# Reading a minibinder's interface with an Fe-S oxidoreductase

An arginine sits on a strand near the start of our target, offering a positive charge, hydrogen-bond donors and a flat face to pack against. The target is an Fe-S oxidoreductase from Microbacteriaceae, or possibly one domain of it.

Target sequence: MQLGTRWTVGEQAPASLPAVVSDAVAAVERELAATGVETDGWRWTLTWLEGEPVVELDDGTVIRYDPREDSAVIAQPAETDPGDAEER

Starting binder, 93 residues: PSRRERERRRLLNRIGRLLIILSDPLAEIMPEADVQRFLRSVVELMATEDSFDGFMAALEARFGGAVSELDRRFPWVRRMLRRNLEEVLRARQ

Here is the predicted structure of the unmutated complex.
């Protein structure tokens, strides 16, 4: 039984991922590079929840797969303090 | 399965993933037996503590030097612990 798969930022994501999920991984990595975030040594972790991939970066960014829409949902770690106002 | 059951399964999957993620930085700073004790304490304290400050205080009481080293070398770990505890607390509602 596979408990989880990990790989380093910048390496090839597992081929088993839906294309939209691997695209989301690449997009997150591009955004981190564009903003100058130091990701040296950071890894992604893949686990499977009821047959669906869930992918998490060491910073807490989570990518979930929606099989109905064939889409990736990206949940970034809270960059705002709990009390910060987000525009409604 | 019901919405509540799906949310619980998601939480358990999230905690399982947390333990996998923590294993790597912990293995950098302590022997494997200590890694397992640390991870078990994280699970126990997430089940029993009502706040992040209390959770961290209890964890620091058990593993003060390790927590300091994690903060120095892997500062993202503290943020990850906080986020996951907040999810656990939310699920208790």
């Amino acid at each position: 039984m596979q408990l989880g798969t990990r790989w380093t930022v910048g390496e090839q994501a597992p081929a088993s991922l839906p294309a939209v999920v691997s695209d989301a991984v690449a997009a997150v990595e591009r955004e981190l590079a564009a903003t100058g975030v130091e990701t040296d040594g950071w890894r992604w972790t893949l686990t499977w929840l009821e047959g669906e991939p869930v992918v998490e970066l060491d910073d807490g960014t989570v990518i979930r797969y929606d099989p109905r829409e064939d889409s990736a949902v990206i949940a970034q770690p809270a960059e705002t303090d709990p009390g910060d106002a987000e525009e409604r | 399965p019901s919405r509540r059951e799906r949310e619980r399964r998601r939480l358990l999957n999230r905690i399982g993933r947390l333990l996998i993620i923590l294993s790597d930085p912990l293995a950098e700073i302590m022997p494997e037996a200590d890694v397992q004790r640390f991870l078990r304490s994280v699970v126990e304290l997430m089940a029993t503590e009502d706040s992040f400050d209390g959770f961290m205080a209890a964890l620091e009481a058990r593993f003060g030097g390790a927590v300091s080293e994690l903060d120095r070398r892997f500062p993202w770990v503290r943020r990850m612990l906080r986020r996951n505890l907040e999810e656990v607390l939310r699920a208790r509602q």

Every structure and binding effect here is predicted, not measured. Edits are always to the binder, and each variant is compared with the template, the best design so far. We begin with a template that has no reliable placement on the target, so its contacts are unknown.

## Variant 1: lysine in place of Arg10, aspartate in place of Asn13, valine in place of Ile20

Problem: All three positions lie in helix 1. Is this variant a tighter or a looser binder?

Solution: Looser, by prediction, so the template stays. The variant has no reliable placement either, and we cannot separate the three effects.

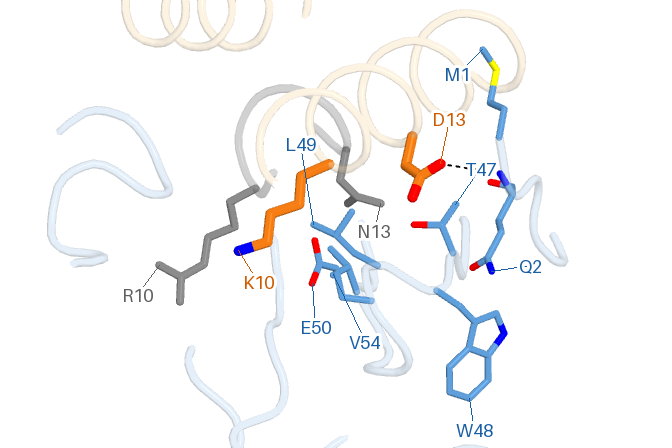
Aspartate in place of Asn13 and lysine in place of Arg10 near target Thr47, Trp48, Leu49 and Glu50, with old side chains gray, new ones orange and target residues blue. The close-ups each come from a single predicted structure, whose polar contacts are dashed; the description keeps to bonds found in a majority of the models.

## Variant 2: glutamine in place of Arg83

Problem: This removes a positive charge from helix 5. How is the bound state affected?

Solution: It is predicted to be destabilised. With the docking uncertain, no contact explains why.

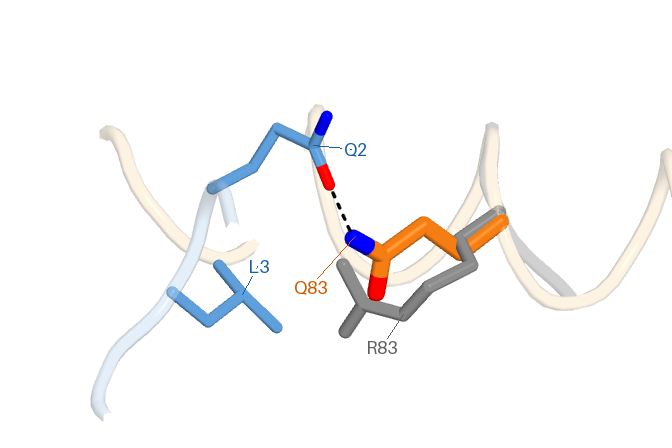
Glutamine in place of Arg83, with target Gln2 and Leu3 and the old binder overlaid on the new pose.

## Variant 3: proline in place of Glu28, arginine in place of Ala58, phenylalanine in place of Trp76

Problem: Suppose we edit helices 1, 3 and 5 together. What happens to binding?

Solution: Predicted binding stays about level, and we keep the template. No convincing pose emerges, and the edits could be individually neutral or cancel out.

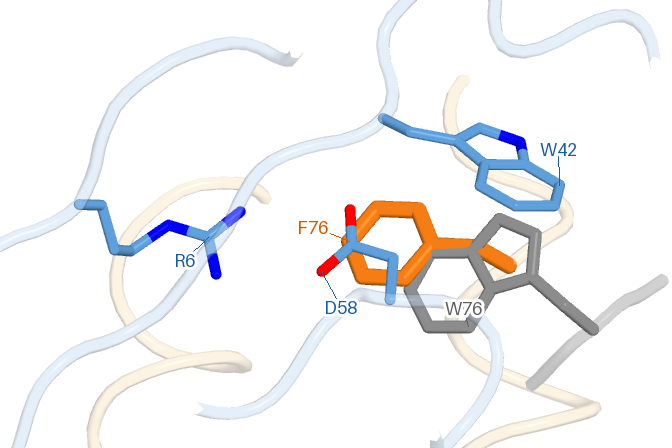
Phenylalanine in place of Trp76, with target Arg6, Trp42 and Asp58.

## Variant 4: leucine in place of Asn13, tryptophan in place of both Arg14 and Ile21

Problem: Helix 1 becomes bulkier and more hydrophobic. Is that worth keeping?

Solution: No, modelled binding declines. Large nonpolar groups generally need a matching surface, and no dependable fit appears here.

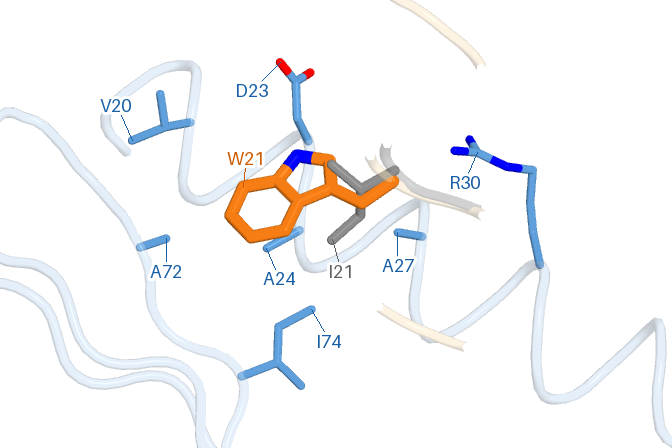
Tryptophan in place of Ile21, with target Val20, Ala24, Ala27 and Ile74 and the old binder overlaid on the new pose.

## Variant 5: glutamine in place of Asp24, tyrosine in place of Met80

Problem: Helix 1 gives up a negative charge and helix 5 takes an aromatic ring. Does this improve or worsen binding?

Solution: It worsens predicted binding. The interface remains undefined, and neither edit can be singled out.

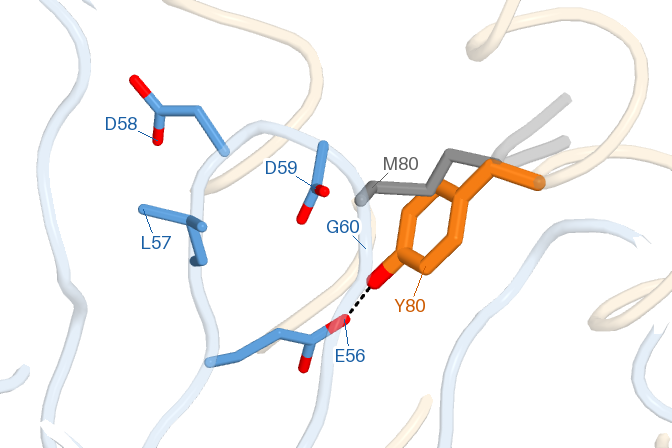
Tyrosine in place of Met80, with target Glu56 through Gly60.

## Variant 6: asparagine in place of Arg9, tryptophan in place of Asn13, tyrosine in place of Arg83

Problem: Across helices 1 and 5, two charges leave and two aromatics arrive. Tighter or looser?

Solution: Looser, as computed. We have no trustworthy contacts from which to argue a cause.

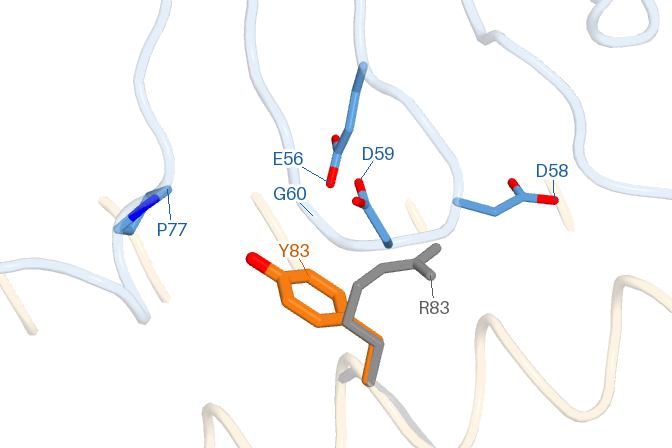
Tyrosine in place of Arg83, with target Glu56, Asp59, Gly60 and Pro77 and the old binder overlaid on the new pose.

## Variant 7: tryptophan in place of both Ile20 and Met80

Problem: Two hydrophobic side chains grow, in helices 1 and 5. What does that do to the bound state?

Solution: The modelled bound state is destabilised. Crowding is conceivable, but the placement is too uncertain to show it.

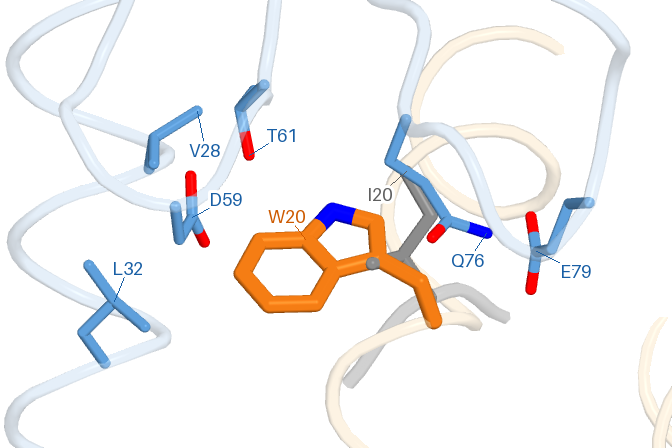
Tryptophan in place of Ile20, with target Val28, Leu32 and Thr61 and the old binder overlaid on the new pose.

## Variant 8: leucine in place of Ile21, arginine in place of Trp76

Problem: We move a side-chain branch in helix 1 and trade an aromatic for a charge in helix 5. What happens to binding?

Solution: It is expected to decrease. The arginine is the more drastic edit, but without a settled pose or a separate test we cannot blame it.

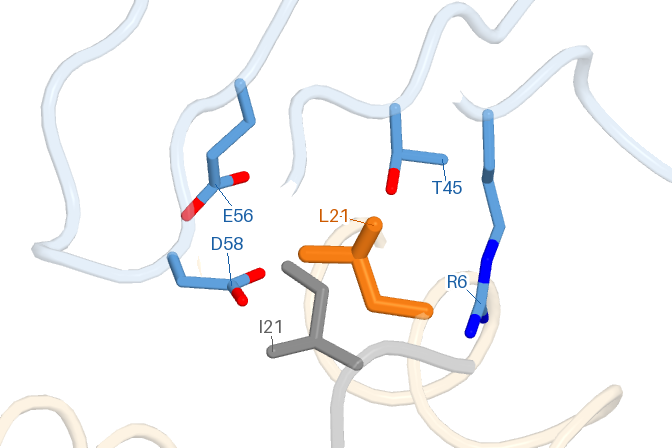
Leucine in place of Ile21, with target Arg6, Thr45, Glu56 and Asp58.

## Variant 9: glutamate in place of Arg9, proline in place of Asp24

Problem: Helix 1 receives a charge reversal and a proline. Should we keep them?

Solution: No, predicted binding declines. Proline lacks the backbone hydrogen that helices use and might disturb this one, though no reliable complex supports that guess.

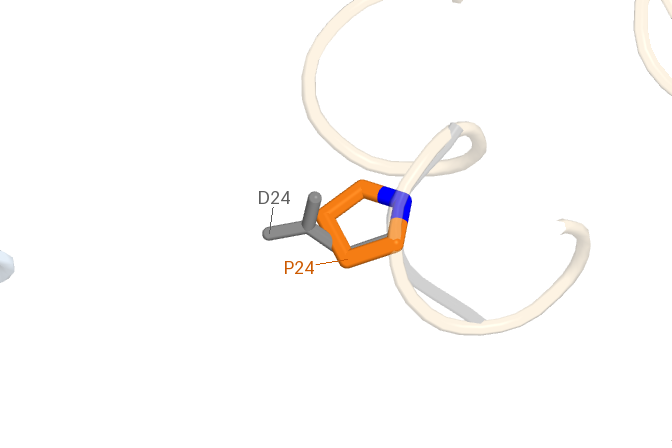
Proline in place of Asp24, with the old binder overlaid on the new pose and no target residue close enough to draw.

## Variant 10: threonine in place of Arg83

Problem: A long, charged side chain in helix 5 becomes short and neutral. Does binding improve or worsen?

Solution: It worsens in the prediction, as with glutamine. Arginine's reach or charge may matter, although we cannot assign it a partner.

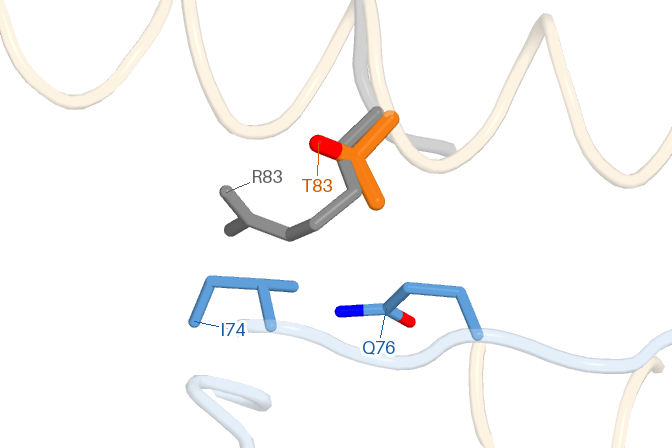
Threonine in place of Arg83, with target Ile74 and Gln76 and the old binder overlaid on the new pose.

## Variant 11: lysine in place of Arg14

Problem: This helix 1 edit preserves the positive charge. Is the variant tighter or looser?

Solution: It is predicted to be looser, with the docking unresolved. Charge alone apparently does not capture what Arg14 contributes.

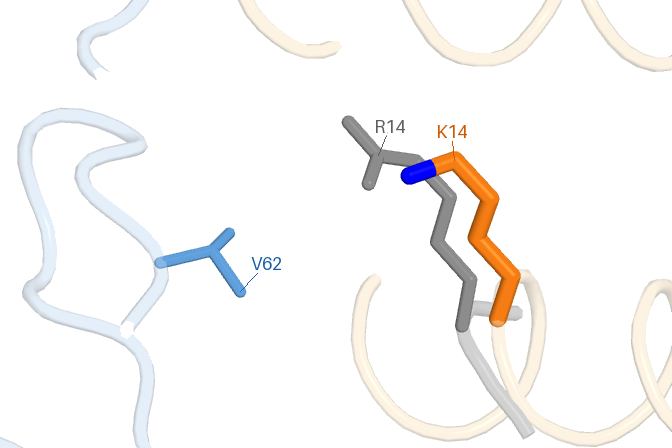
Lysine in place of Arg14, with target Val62.

## Variant 12: asparagine in place of Gly16, tyrosine in place of Pro25

Problem: Both positions lie in helix 1, with no established contacts. How is the bound state affected?

Solution: It is predicted to be greatly stabilised, and this variant becomes the template. The binder now has a defined pose. Its Asn16 rests against target Gln2, while its Tyr25 packs against target Asp58 and hydrogen-bonds to Arg6, Asp58 and the Gly41 backbone.

Tyrosine plausibly suits this polar patch because its hydroxyl both donates and accepts hydrogen bonds. Replacing glycine and proline may also steady the helix. The credit belongs to the pair.

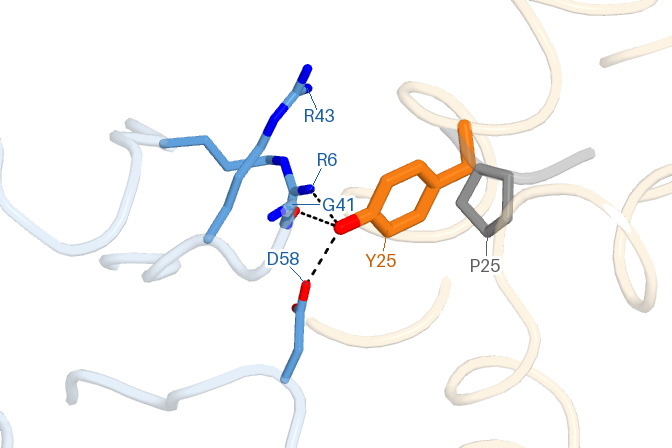
Tyrosine in place of Pro25, with target Arg6, Gly41, Arg43 and Asp58.

## Variant 13: tyrosine in place of Arg10

Problem: In helix 1, binder Arg10 sits near target Arg64, another positive charge. What happens to binding with tyrosine there?

Solution: Predicted binding increases, and the edit joins the template. Tyr10 lies against target Leu49 and Arg64, probably replacing repulsion with useful packing.

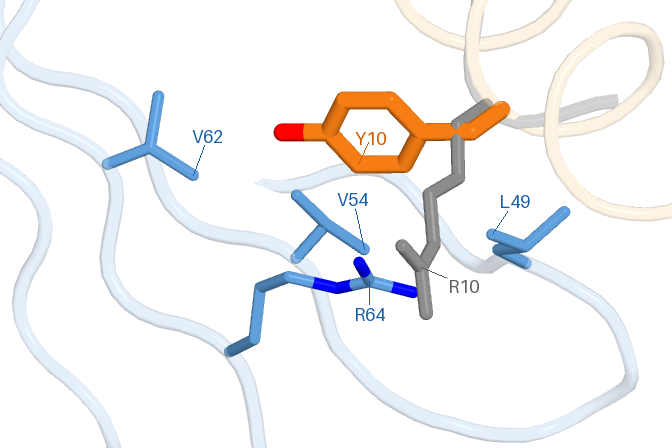
Tyrosine in place of Arg10, with target Leu49, Val54, Val62 and Arg64.

## Variant 14: glutamine in place of Tyr10, tyrosine in place of Ile20, lysine in place of Tyr25

Problem: Along helix 1, Tyr10 touches target Leu49 and Arg64, and Ile20 touches target Leu3. Binder Tyr25 engages target Gly41, Arg43 and Asp58. Are these replacements worth keeping?

Solution: No, computed binding declines sharply, and the defined pose is lost. Removing both rings may cost packing, and lysine would bring positive charge near target Arg43. Extra bulk at position 20 could also contribute.

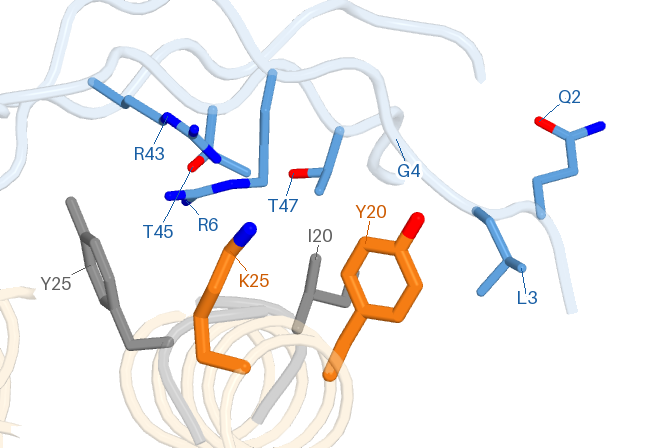
Tyrosine in place of Ile20 and lysine in place of Tyr25, with target Leu3, Arg6, Arg43 and Thr45.

## Variant 15: methionine in place of Ile21

Problem: Ile21, in helix 1, rests on target Arg6 and Thr45. Does methionine improve or worsen binding?

Solution: It worsens predicted binding, so the template stands. Met21 touches the same two residues, and binder Ile20 now reaches them too. These contacts do not explain the decline.

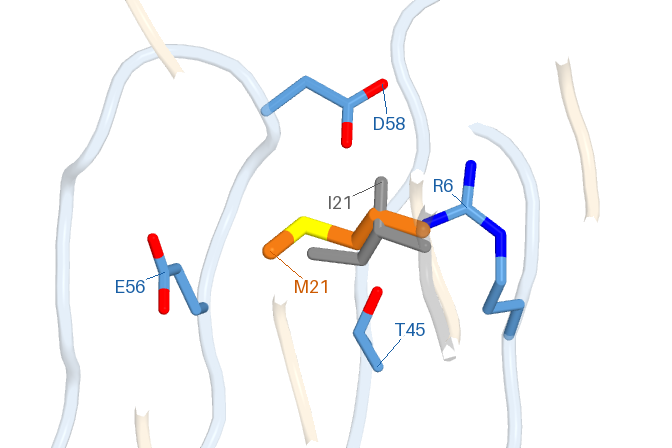
Methionine in place of Ile21, with target Arg6, Thr45, Glu56 and Asp58.

## Variant 16: tyrosine in place of Arg83

Problem: From helix 5, Arg83 hydrogen-bonds to the backbone of target Asp58 and Asp59 and packs against Asp59 and Gly60. Is the tyrosine variant tighter or looser?

Solution: Far looser, by prediction. Tyr83 hydrogen-bonds to target Glu56 and the Gly60 backbone, and touches Gly60 and Pro77. These contacts apparently cannot replace a positive group with several donors on an acidic loop, a reading that also fits the glutamine and threonine variants.

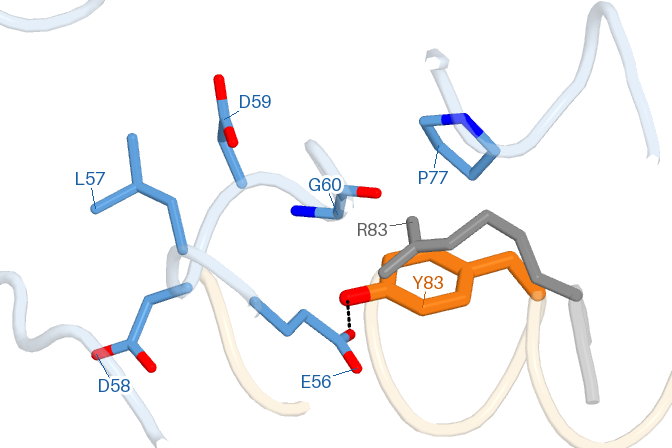
Tyrosine in place of Arg83, with target Glu56 through Gly60 and Pro77.

## Variant 17: aspartate in place of Glu28, tyrosine in place of Trp76

Problem: Glu28, in helix 1, forms a salt bridge with target Arg43. Trp76, in helix 5, lies against target Gly41, Trp42 and Asp58, hydrogen-bonding to the last. How do the edits affect the bound state?

Solution: It is strongly destabilised in the model, and we keep the template. Asp28 finds no lasting partner, while Tyr76 touches target Trp42, Asp59 and Glu86 and hydrogen-bonds to Glu86.

Elsewhere, binder Asn16, Arg17 and Ile20 gain contacts, but Tyr25 and Arg83 lose their hydrogen bonds to the target backbone. That wider disturbance may explain the outcome, though neither edit is isolated.

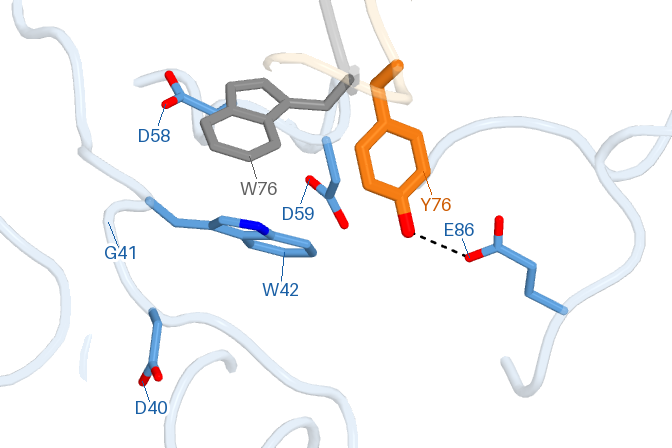
Tyrosine in place of Trp76, with target Gly41, Trp42, Asp58, Asp59 and Glu86.

## Variant 18: methionine in place of Ile21, proline in place of Glu28, alanine in place of Met80

Problem: In helix 1, Ile21 touches target Arg6 and Thr45, and Glu28 pairs with target Arg43. In helix 5, Met80 rests on target Asp58. What happens to binding when all three change?

Solution: Predicted binding increases, and all three edits enter the template. Met21 packs against target Arg6 and Asp58, Pro28 has no persistent contact, and Ala80 only grazes Asp58. Binder Arg17 gains packing with target Val54, and binder Ile20 with target Arg6 and Thr45.

Recall that methionine alone lowers predicted binding. Perhaps shrinking residue 80 lets Met21 settle beside target Asp58, though we cannot divide the credit. The salt bridge from Glu28 appears dispensable in this combination.

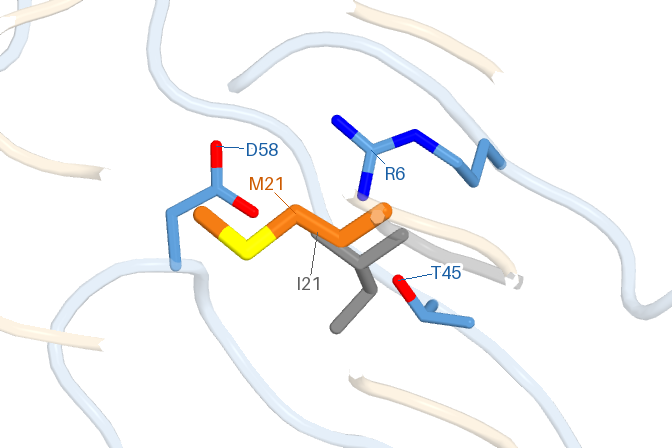
Methionine in place of Ile21, with target Arg6, Thr45 and Asp58.

## What this target wants from a binder

Variant 18 is the best design overall, with a confidently modelled interface and far better predicted binding than the start. It carries forward Tyr10, Asn16, Met21, Tyr25, Pro28 and Ala80.

Final sequence: PSRRERERRYLLNRINRLLIMLSDYLAPIMPEADVQRFLRSVVELMATEDSFDGFMAALEARFGGAVSELDRRFPWVRRALRRNLEEVLRARQ

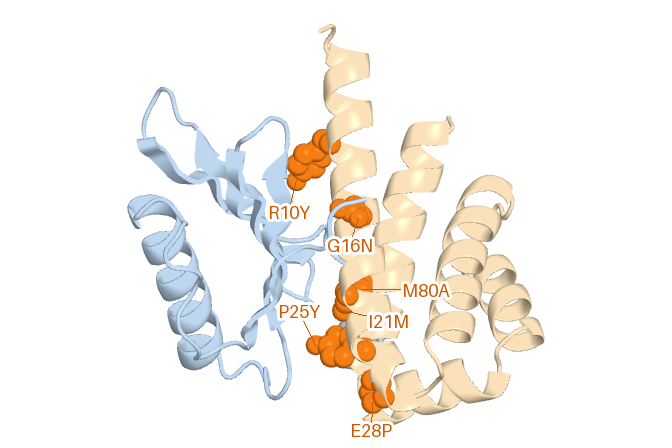
The whole final complex, with the target pale blue, the binder pale orange and side chains that differ from the start as orange spheres.

The predictions favor a binder that surrounds target Arg6 and Asp58. On helix 1, that means a hydrogen-bonding aromatic at position 25, nonpolar side chains at 20 and 21, and an acid at 24 to pair with target Arg6 and Arg43.

Earlier in that helix, they favor a neutral aromatic at position 10 against target Leu49 and Arg64. Binder Asn13 hydrogen-bonds to target Thr47 and the Trp48 backbone, while binder Arg9 and Arg17 pair with target Glu50 and Glu56, respectively. Most of these roles rest on modelled contacts rather than single edits.

On helix 5, the predictions favor tryptophan at 76, against target Gly41, Trp42 and Asp58, and arginine at 83, along the acidic loop's backbone. They disfavor positive charge facing target Arg64, neutral replacements for binder Arg83, and combinations that sacrifice the hydrogen bonds from Tyr25 and Arg83 to the target backbone. Binder Met21 is favored alongside Pro28 and Ala80 but not alone, so judge each side chain together with the edits that accompany it.